A nanobody against the ribosomal silencing factor RsfS

The target is the ribosomal silencing factor RsfS: MDYLKKESERRQEEKAQINQIVKRIYAVLDDKQAEDIKVIDISEISVLADYFVIAHGRNVSHIDALVDHVEQKLAEDGVFAKHIEKSTDRGWVLMDYSSVIVHIFSEQDRKFYELERIWADGKRIEDVSAL

The starting design is a nanobody: QVQLQESGGGLVQPGGSLRLSCAASGSILWVFEMGWYRQTPGNQRELVATISSNGRTKYADSLKGRFTISRENAENTVYLQMNSLKPEDTAIYYCKYSVLDVRFRRREYWGQGTQVTVSS

Predicted complex (target, then binder):
Amino acid sequence: MDYLKKESERRQEEKAQINQIVKRIYAVLDDKQAEDIKVIDISEISVLADYFVIAHGRNVSHIDALVDHVEQKLAEDGVFAKHIEKSTDRGWVLMDYSSVIVHIFSEQDRKFYELERIWADGKRIEDVSAL
Amino acid sequence: QVQLQESGGGLVQPGGSLRLSCAASGSILWVFEMGWYRQTPGNQRELVATISSNGRTKYADSLKGRFTISRENAENTVYLQMNSLKPEDTAIYYCKYSVLDVRFRRREYWGQGTQVTVSS
């Protein structure tokens, strides 16, 4: 009983921390004019992550700037990506923050792959501030 | 471990048709792109066609209209329908899958290749 209650409280605190990370990423992307920012809760369809955050930039330089600003801002809170992977044409950057996976695309690659459609069974978060 | 296996190659006369297939096995979270490439002796592999997870296709310009790439959604299987074959299409054909693995890493896998020979 005591172990189960303590584990439940730990999971809720962990979720609250994850939600703060998502809010911070969204705020940075929005402030730096990332386009069409979508947040998808995938926690009921994957045990490996809780959220996808998906956006696109205008060009490679803008994409790089978005990546750099997300990294910089989260580092101020002591949050670091486990892995950052860039595609060869630099039109798709994946940032692995463990429970939060950030995908920053070029518009062309976003339309080509349509990542969010493949994961449509996830819950689209319409109001990130309500997290 | 992901493994790819091509099939459907062989010998065919000019003007004939072949259908290549490629299937994947192993632990894959999402296949976001599948494709076919070909290689002749002494040359680098060249793109033939790709297809995204949502069915959008891209072809090498010289092959448009003769070759059709398609996929079977449920089984992560990709096909290449090759029509009006010419001796210059003789090559080893490779499938390539681009995937997100279960740890959200982008990985690329290649098949072993299947020989296509177009000869009288």

Residues are numbered sequentially along each chain, not by an antibody convention. All structures and binding outcomes here are computational estimates, and none has been measured.

The nanobody sits with CDR1 and CDR2 against the target's helical stretch from K111 to W119. Its W30 and F32 lie on target W92 and nearby helix residues, while E33, S52 and R56 gather around target F112. CDR3 reaches across the target's strands, setting F104 among the hydrophobic L48, A49, F52 and I101 and pairing its arginines with target D96 and E85. This design is the first baseline.

The first mutant, R56S in CDR2, is predicted to strengthen binding greatly. The arginine forms a salt bridge with target E114 and a hydrogen bond to the backbone of target K111, whereas serine only packs on target F112. Binder N54 now touches F112 too, and binder R103 bonds to the backbone of target L48. The contacts do not readily explain so large a gain. S56 enters the baseline.

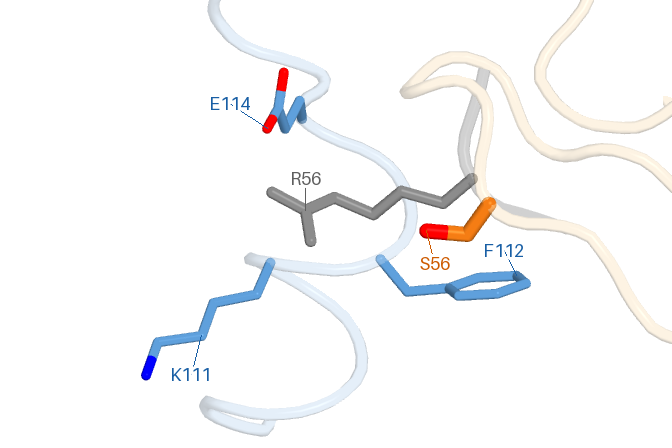
R56S beside target K111, F112 and E114, with the old side chain gray, the new one orange and target residues blue. Each close-up shows one of several predicted models, with close polar atoms joined by dashes; a bond that most other predictions lack is treated as absent in the text.

L100F/R105H, in CDR3, also brings a large predicted gain in binding. Leucine touches only target W92, but phenylalanine extends to target H103, L115 and W119, plausibly filling a largely aromatic hollow. Histidine stays on target H83 and trades the salt bridge with target D96 for packing and a hydrogen bond. Binder E33 also gains a hydrogen bond to target Y113. The swaps cannot be credited separately, and both are kept.

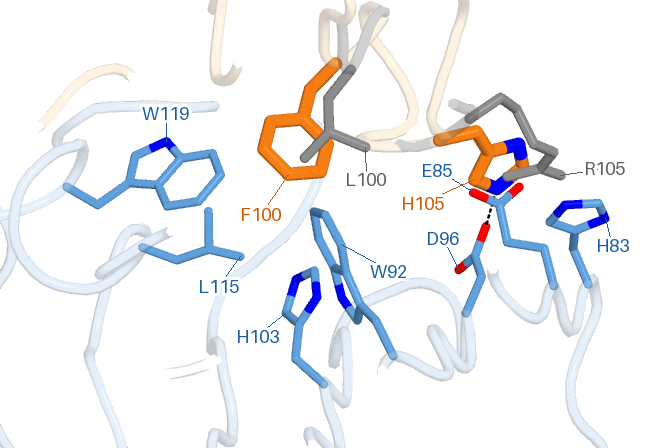
L100F/R105H with target H83, W92, D96, H103, L115 and W119.

F32L in CDR1 is predicted to weaken binding sharply. Leucine touches the same target residues as phenylalanine, W92 and Y113, although some packing elsewhere is lost. A flat ring probably fits these aromatic neighbors better than a branched aliphatic side chain does. F32 stays.

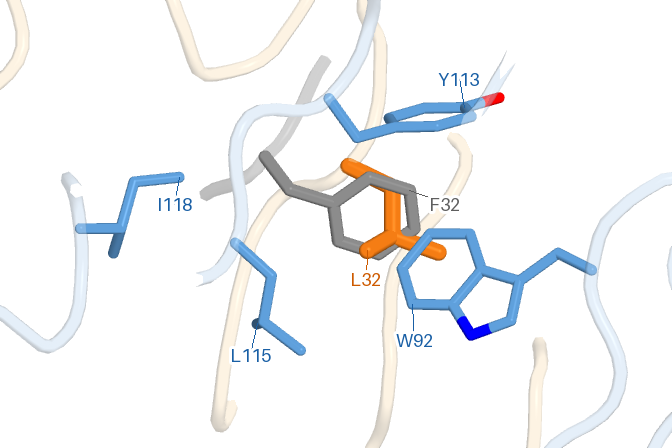
F32L with target W92, Y113, L115 and I118.

With F100V/F104L, predicted binding is much weaker. In the baseline, F100 lies against target W92 and its neighbors, and F104 against a patch that includes target I42, F52 and I101. The mutant has no reliable modelled pose, so its contacts are unknown. Shrinking both rings may leave too little hydrophobic surface to seat CDR3, and the pair is dropped.

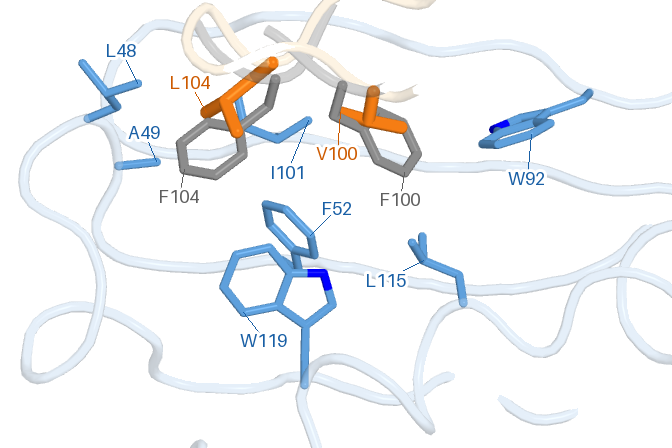
F100V/F104L with target F52, W92, I101, L115 and W119.

E33D/S53F is expected to weaken binding severely. Binder E33 normally hydrogen-bonds to target Y113, and S53 rests on target I118. The mutant cannot be placed with confidence. Aspartate may be too short or phenylalanine too bulky, and neither is kept.

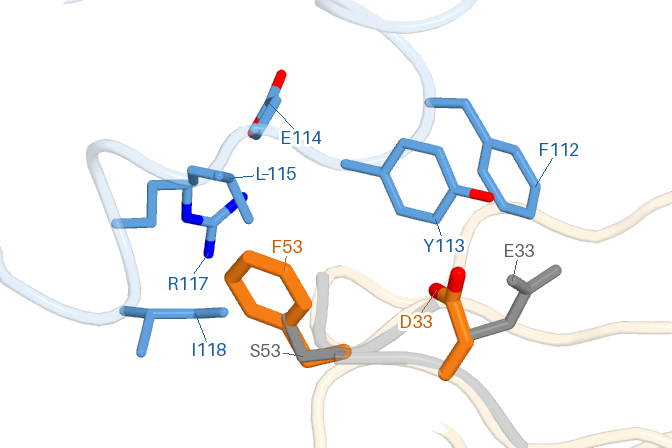
E33D/S53F laid onto the earlier design's pose, near target F112, Y113, R117 and I118.

A large predicted loss of binding follows S56R/R106I. The restored R56 regains its bonds to target K111 and E114. In CDR3, isoleucine keeps the main-chain hydrogen bond and packing with target E85, but gives up arginine's salt bridge there and its contacts with target S87 and W92. Since R56 has already compared poorly with serine, the loss cannot be assigned to I106 alone. The baseline stands.

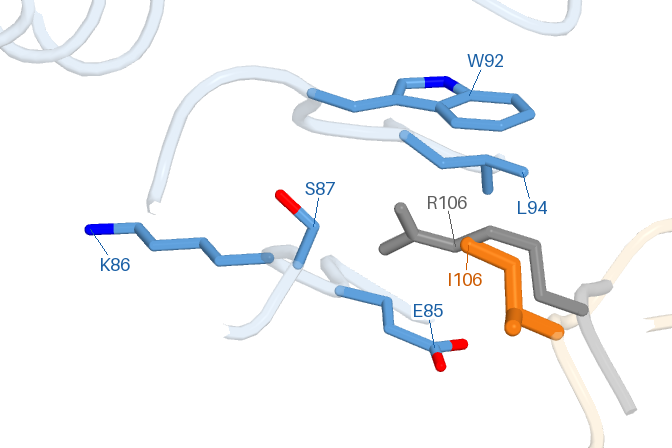
The R106I swap with target E85, S87, W92 and L94.

E33K, a charge reversal in CDR1, is predicted to weaken binding greatly. Lysine still packs on and hydrogen-bonds to target Y113, but loses glutamate's contact with target F112. The baseline shows no salt bridge here, so fit may matter as much as charge. E33 is retained.

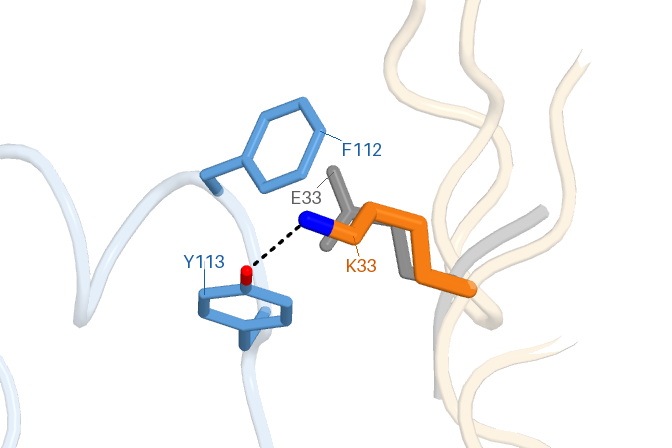
E33K with target F112 and Y113.

For N54D/R106M, computed binding falls steeply. Binder N54 hydrogen-bonds to target E114, and R106 pairs with target E85. No dependable pose emerges for the mutant. Aspartate would bring a negative charge near E114, and methionine cannot form a salt bridge, so either could be responsible. Both are discarded.

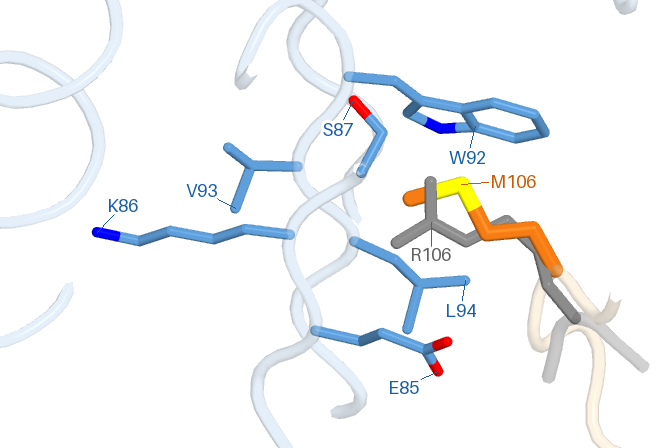
The R106M swap with target E85, S87, W92 and L94.

E33W/F104L is predicted to bind far more weakly. It puts a bulky ring in place of the glutamate bonded to target Y113 and removes the ring lying on target F52 and I101. The pose is too uncertain to show new contacts or apportion the loss, and the baseline is unchanged.

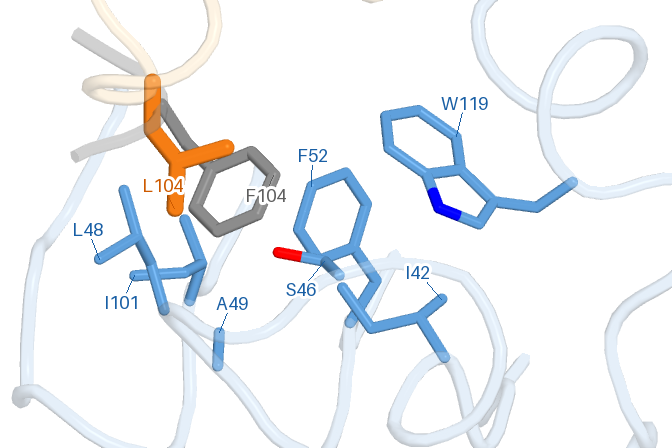
The F104L swap with target I42, F52, I101 and W119.

S53D in CDR2 leaves predicted binding about the same. Aspartate keeps serine's contact with target I118 and adds a salt bridge to target R117. A charge pair can gain little when both partners must shed water to form it, which may be the case here. S53 stays.

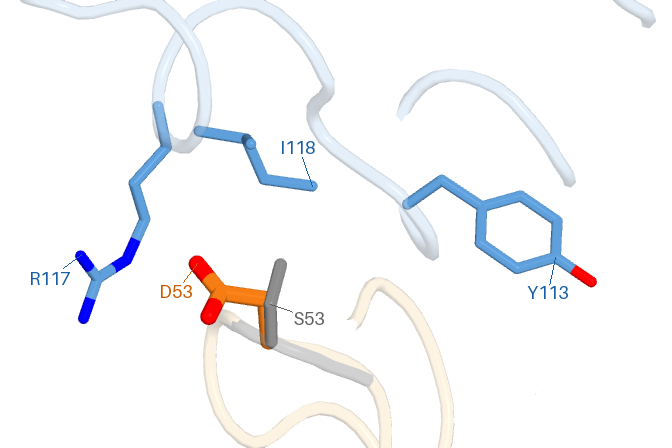
S53D with target Y113, R117 and I118.

The chemically conservative pair F104L/R106K is predicted to weaken binding considerably. Leucine holds target F52 and W119 but loses target I42, S46, A49 and I101. Lysine preserves the salt bridge with target E85 but not arginine's hydrogen bonds to the backbones of target E85 and W92. Binder R103 also loses its salt bridge with target D96. Hydrophobicity and charge alone seem insufficient, and neither swap is adopted.

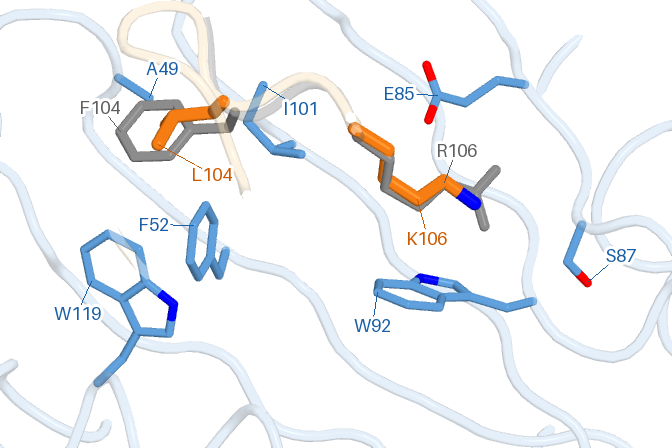
F104L/R106K with target F52, E85, W92, I101 and W119.

W30R/F104W is predicted to strengthen binding. In CDR1, arginine keeps tryptophan's contact with target W119, leaves target I118 and bonds to the backbone of target I45. In CDR3, tryptophan covers most of the phenylalanine's patch, trades target A49 for I45 and hydrogen-bonds to target S46. An indole offers both a broad face and a donor, which may suit this site, though the swaps are not tested apart. Both join the baseline.

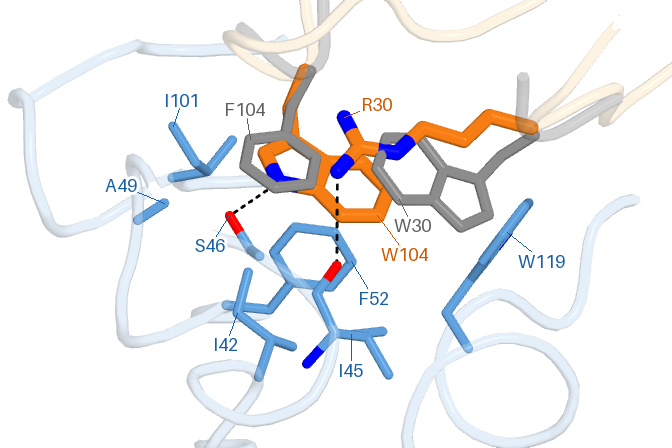
W30R/F104W with target I42, I45, S46, F52, I101 and W119.

R30K makes no appreciable difference to predicted binding. Lysine still packs on target W119 but lacks the hydrogen bond to target I45, suggesting that this bond contributes little. The baseline keeps R30.

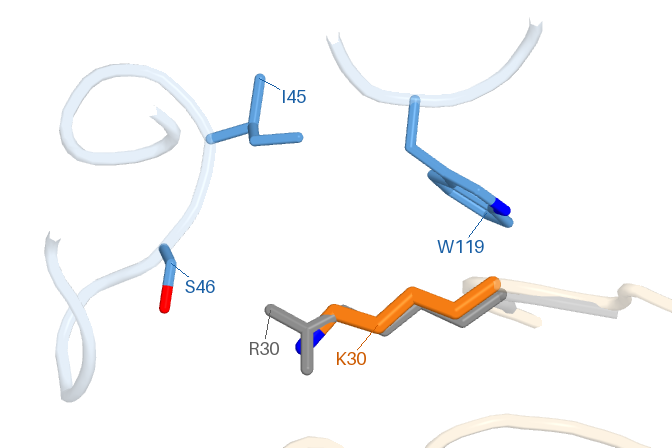
R30K with target I45, S46 and W119.

Predicted binding drops markedly with F100W/R106Q. Tryptophan gains target L94 but loses phenylalanine's contact with target W119. Glutamine stays on target E85 without the salt bridge and no longer reaches target W92 or L94. The lost charge pair is a plausible cause, but the larger ring may also fit less well. Neither is carried forward.

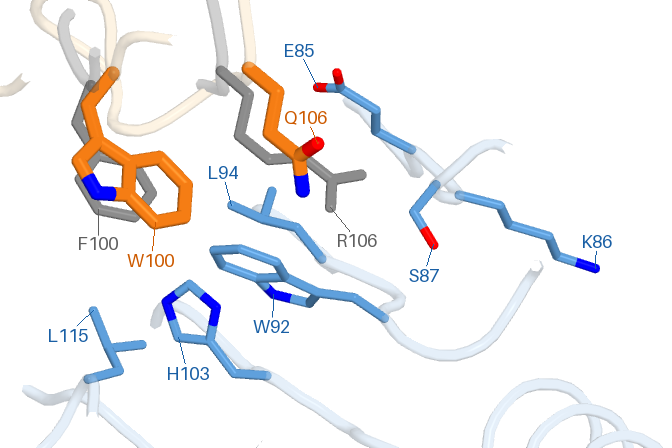
F100W/R106Q with target E85, W92, L94, H103 and L115.

T50I in CDR2 is predicted to leave binding essentially unchanged. Threonine only grazes target F112, whereas isoleucine packs against it. Binder E33 loses its own contact with that ring, so one contact may simply replace another. T50 remains.

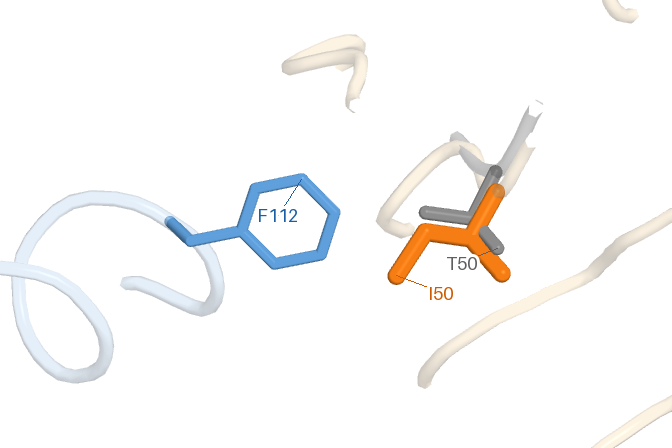
T50I beside target F112.

S52R, also in CDR2, causes a large predicted weakening of binding. Arginine packs on target F112 and Y113 but loses serine's hydrogen bond to the F112 backbone, and binder R30 and E33 lose contacts too. The position probably has room only for a small side chain close to the helix. S52 is kept.

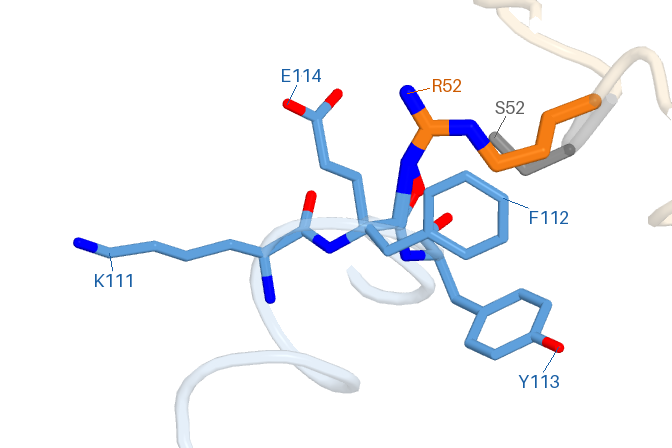
S52R with target K111, F112, Y113 and E114.

V102T in CDR3 has little effect on predicted binding. Valine packs on target L48, while the similarly shaped but more polar threonine scarcely meets it. This contact appears to be peripheral, and V102 stays.

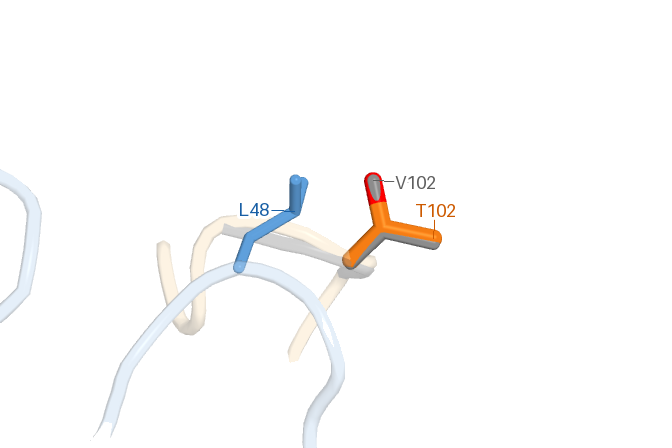
V102T beside target L48.

S52P/W104G is predicted to weaken binding drastically. Proline packs on target F112 and Y113 but, like arginine, lacks serine's hydrogen bond. Glycine vacates the tryptophan's patch and only brushes target L94 and I101. Binder R30 shifts to target I118 and D121, evidently without making up the loss. Either swap could do harm, and both are set aside.

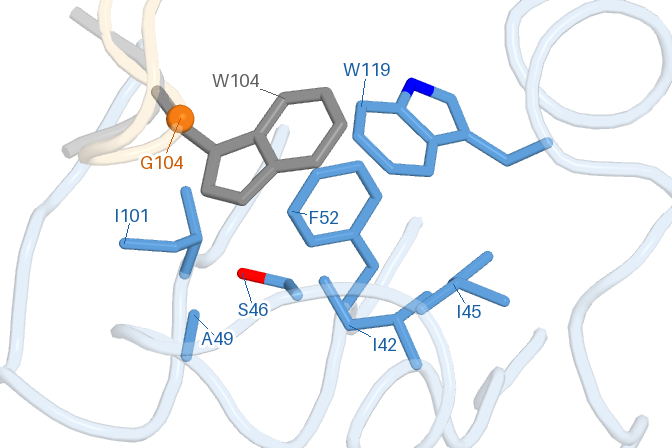
The W104G swap with target I42, I45, S46, F52, I101 and W119.

The best design overall carries W30R/R56S/L100F/F104W/R105H. Its interface is modelled with confidence, and it is predicted to bind much more strongly than the starting nanobody.

Its sequence is: QVQLQESGGGLVQPGGSLRLSCAASGSILRVFEMGWYRQTPGNQRELVATISSNGSTKYADSLKGRFTISRENAENTVYLQMNSLKPEDTAIYYCKYSVFDVRWHRREYWGQGTQVTVSS

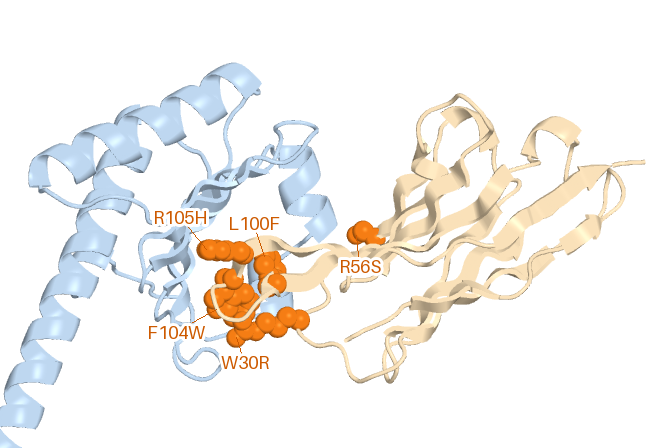
The final complex, with the target pale blue, the binder pale orange and side chains that differ from the start as orange spheres.

On this target, the predictions favor aromatic rings on the hydrophobic patches: binder F32 against target W92 and Y113, F100 between target W92, H103, L115 and W119, and W104 over target I42, I45, F52 and I101. Along the strands, they favor binder R106 paired with target E85 and H105 bonded to target D96. The evidence for positions 100, 104, 105 and 106 comes only from paired swaps, so their individual weights remain uncertain.

Around target F112 and Y113, the predictions favor glutamate at binder position 33 and small serines at 52 and 56. They tolerate lysine at 30, isoleucine at 50, aspartate at 53 and threonine at 102, without a clear gain. They argue against long basic side chains at 33, 52 and 56, against aliphatic replacements for the central rings, and against giving up R106. An extra salt bridge is no assurance of stronger predicted binding on this surface.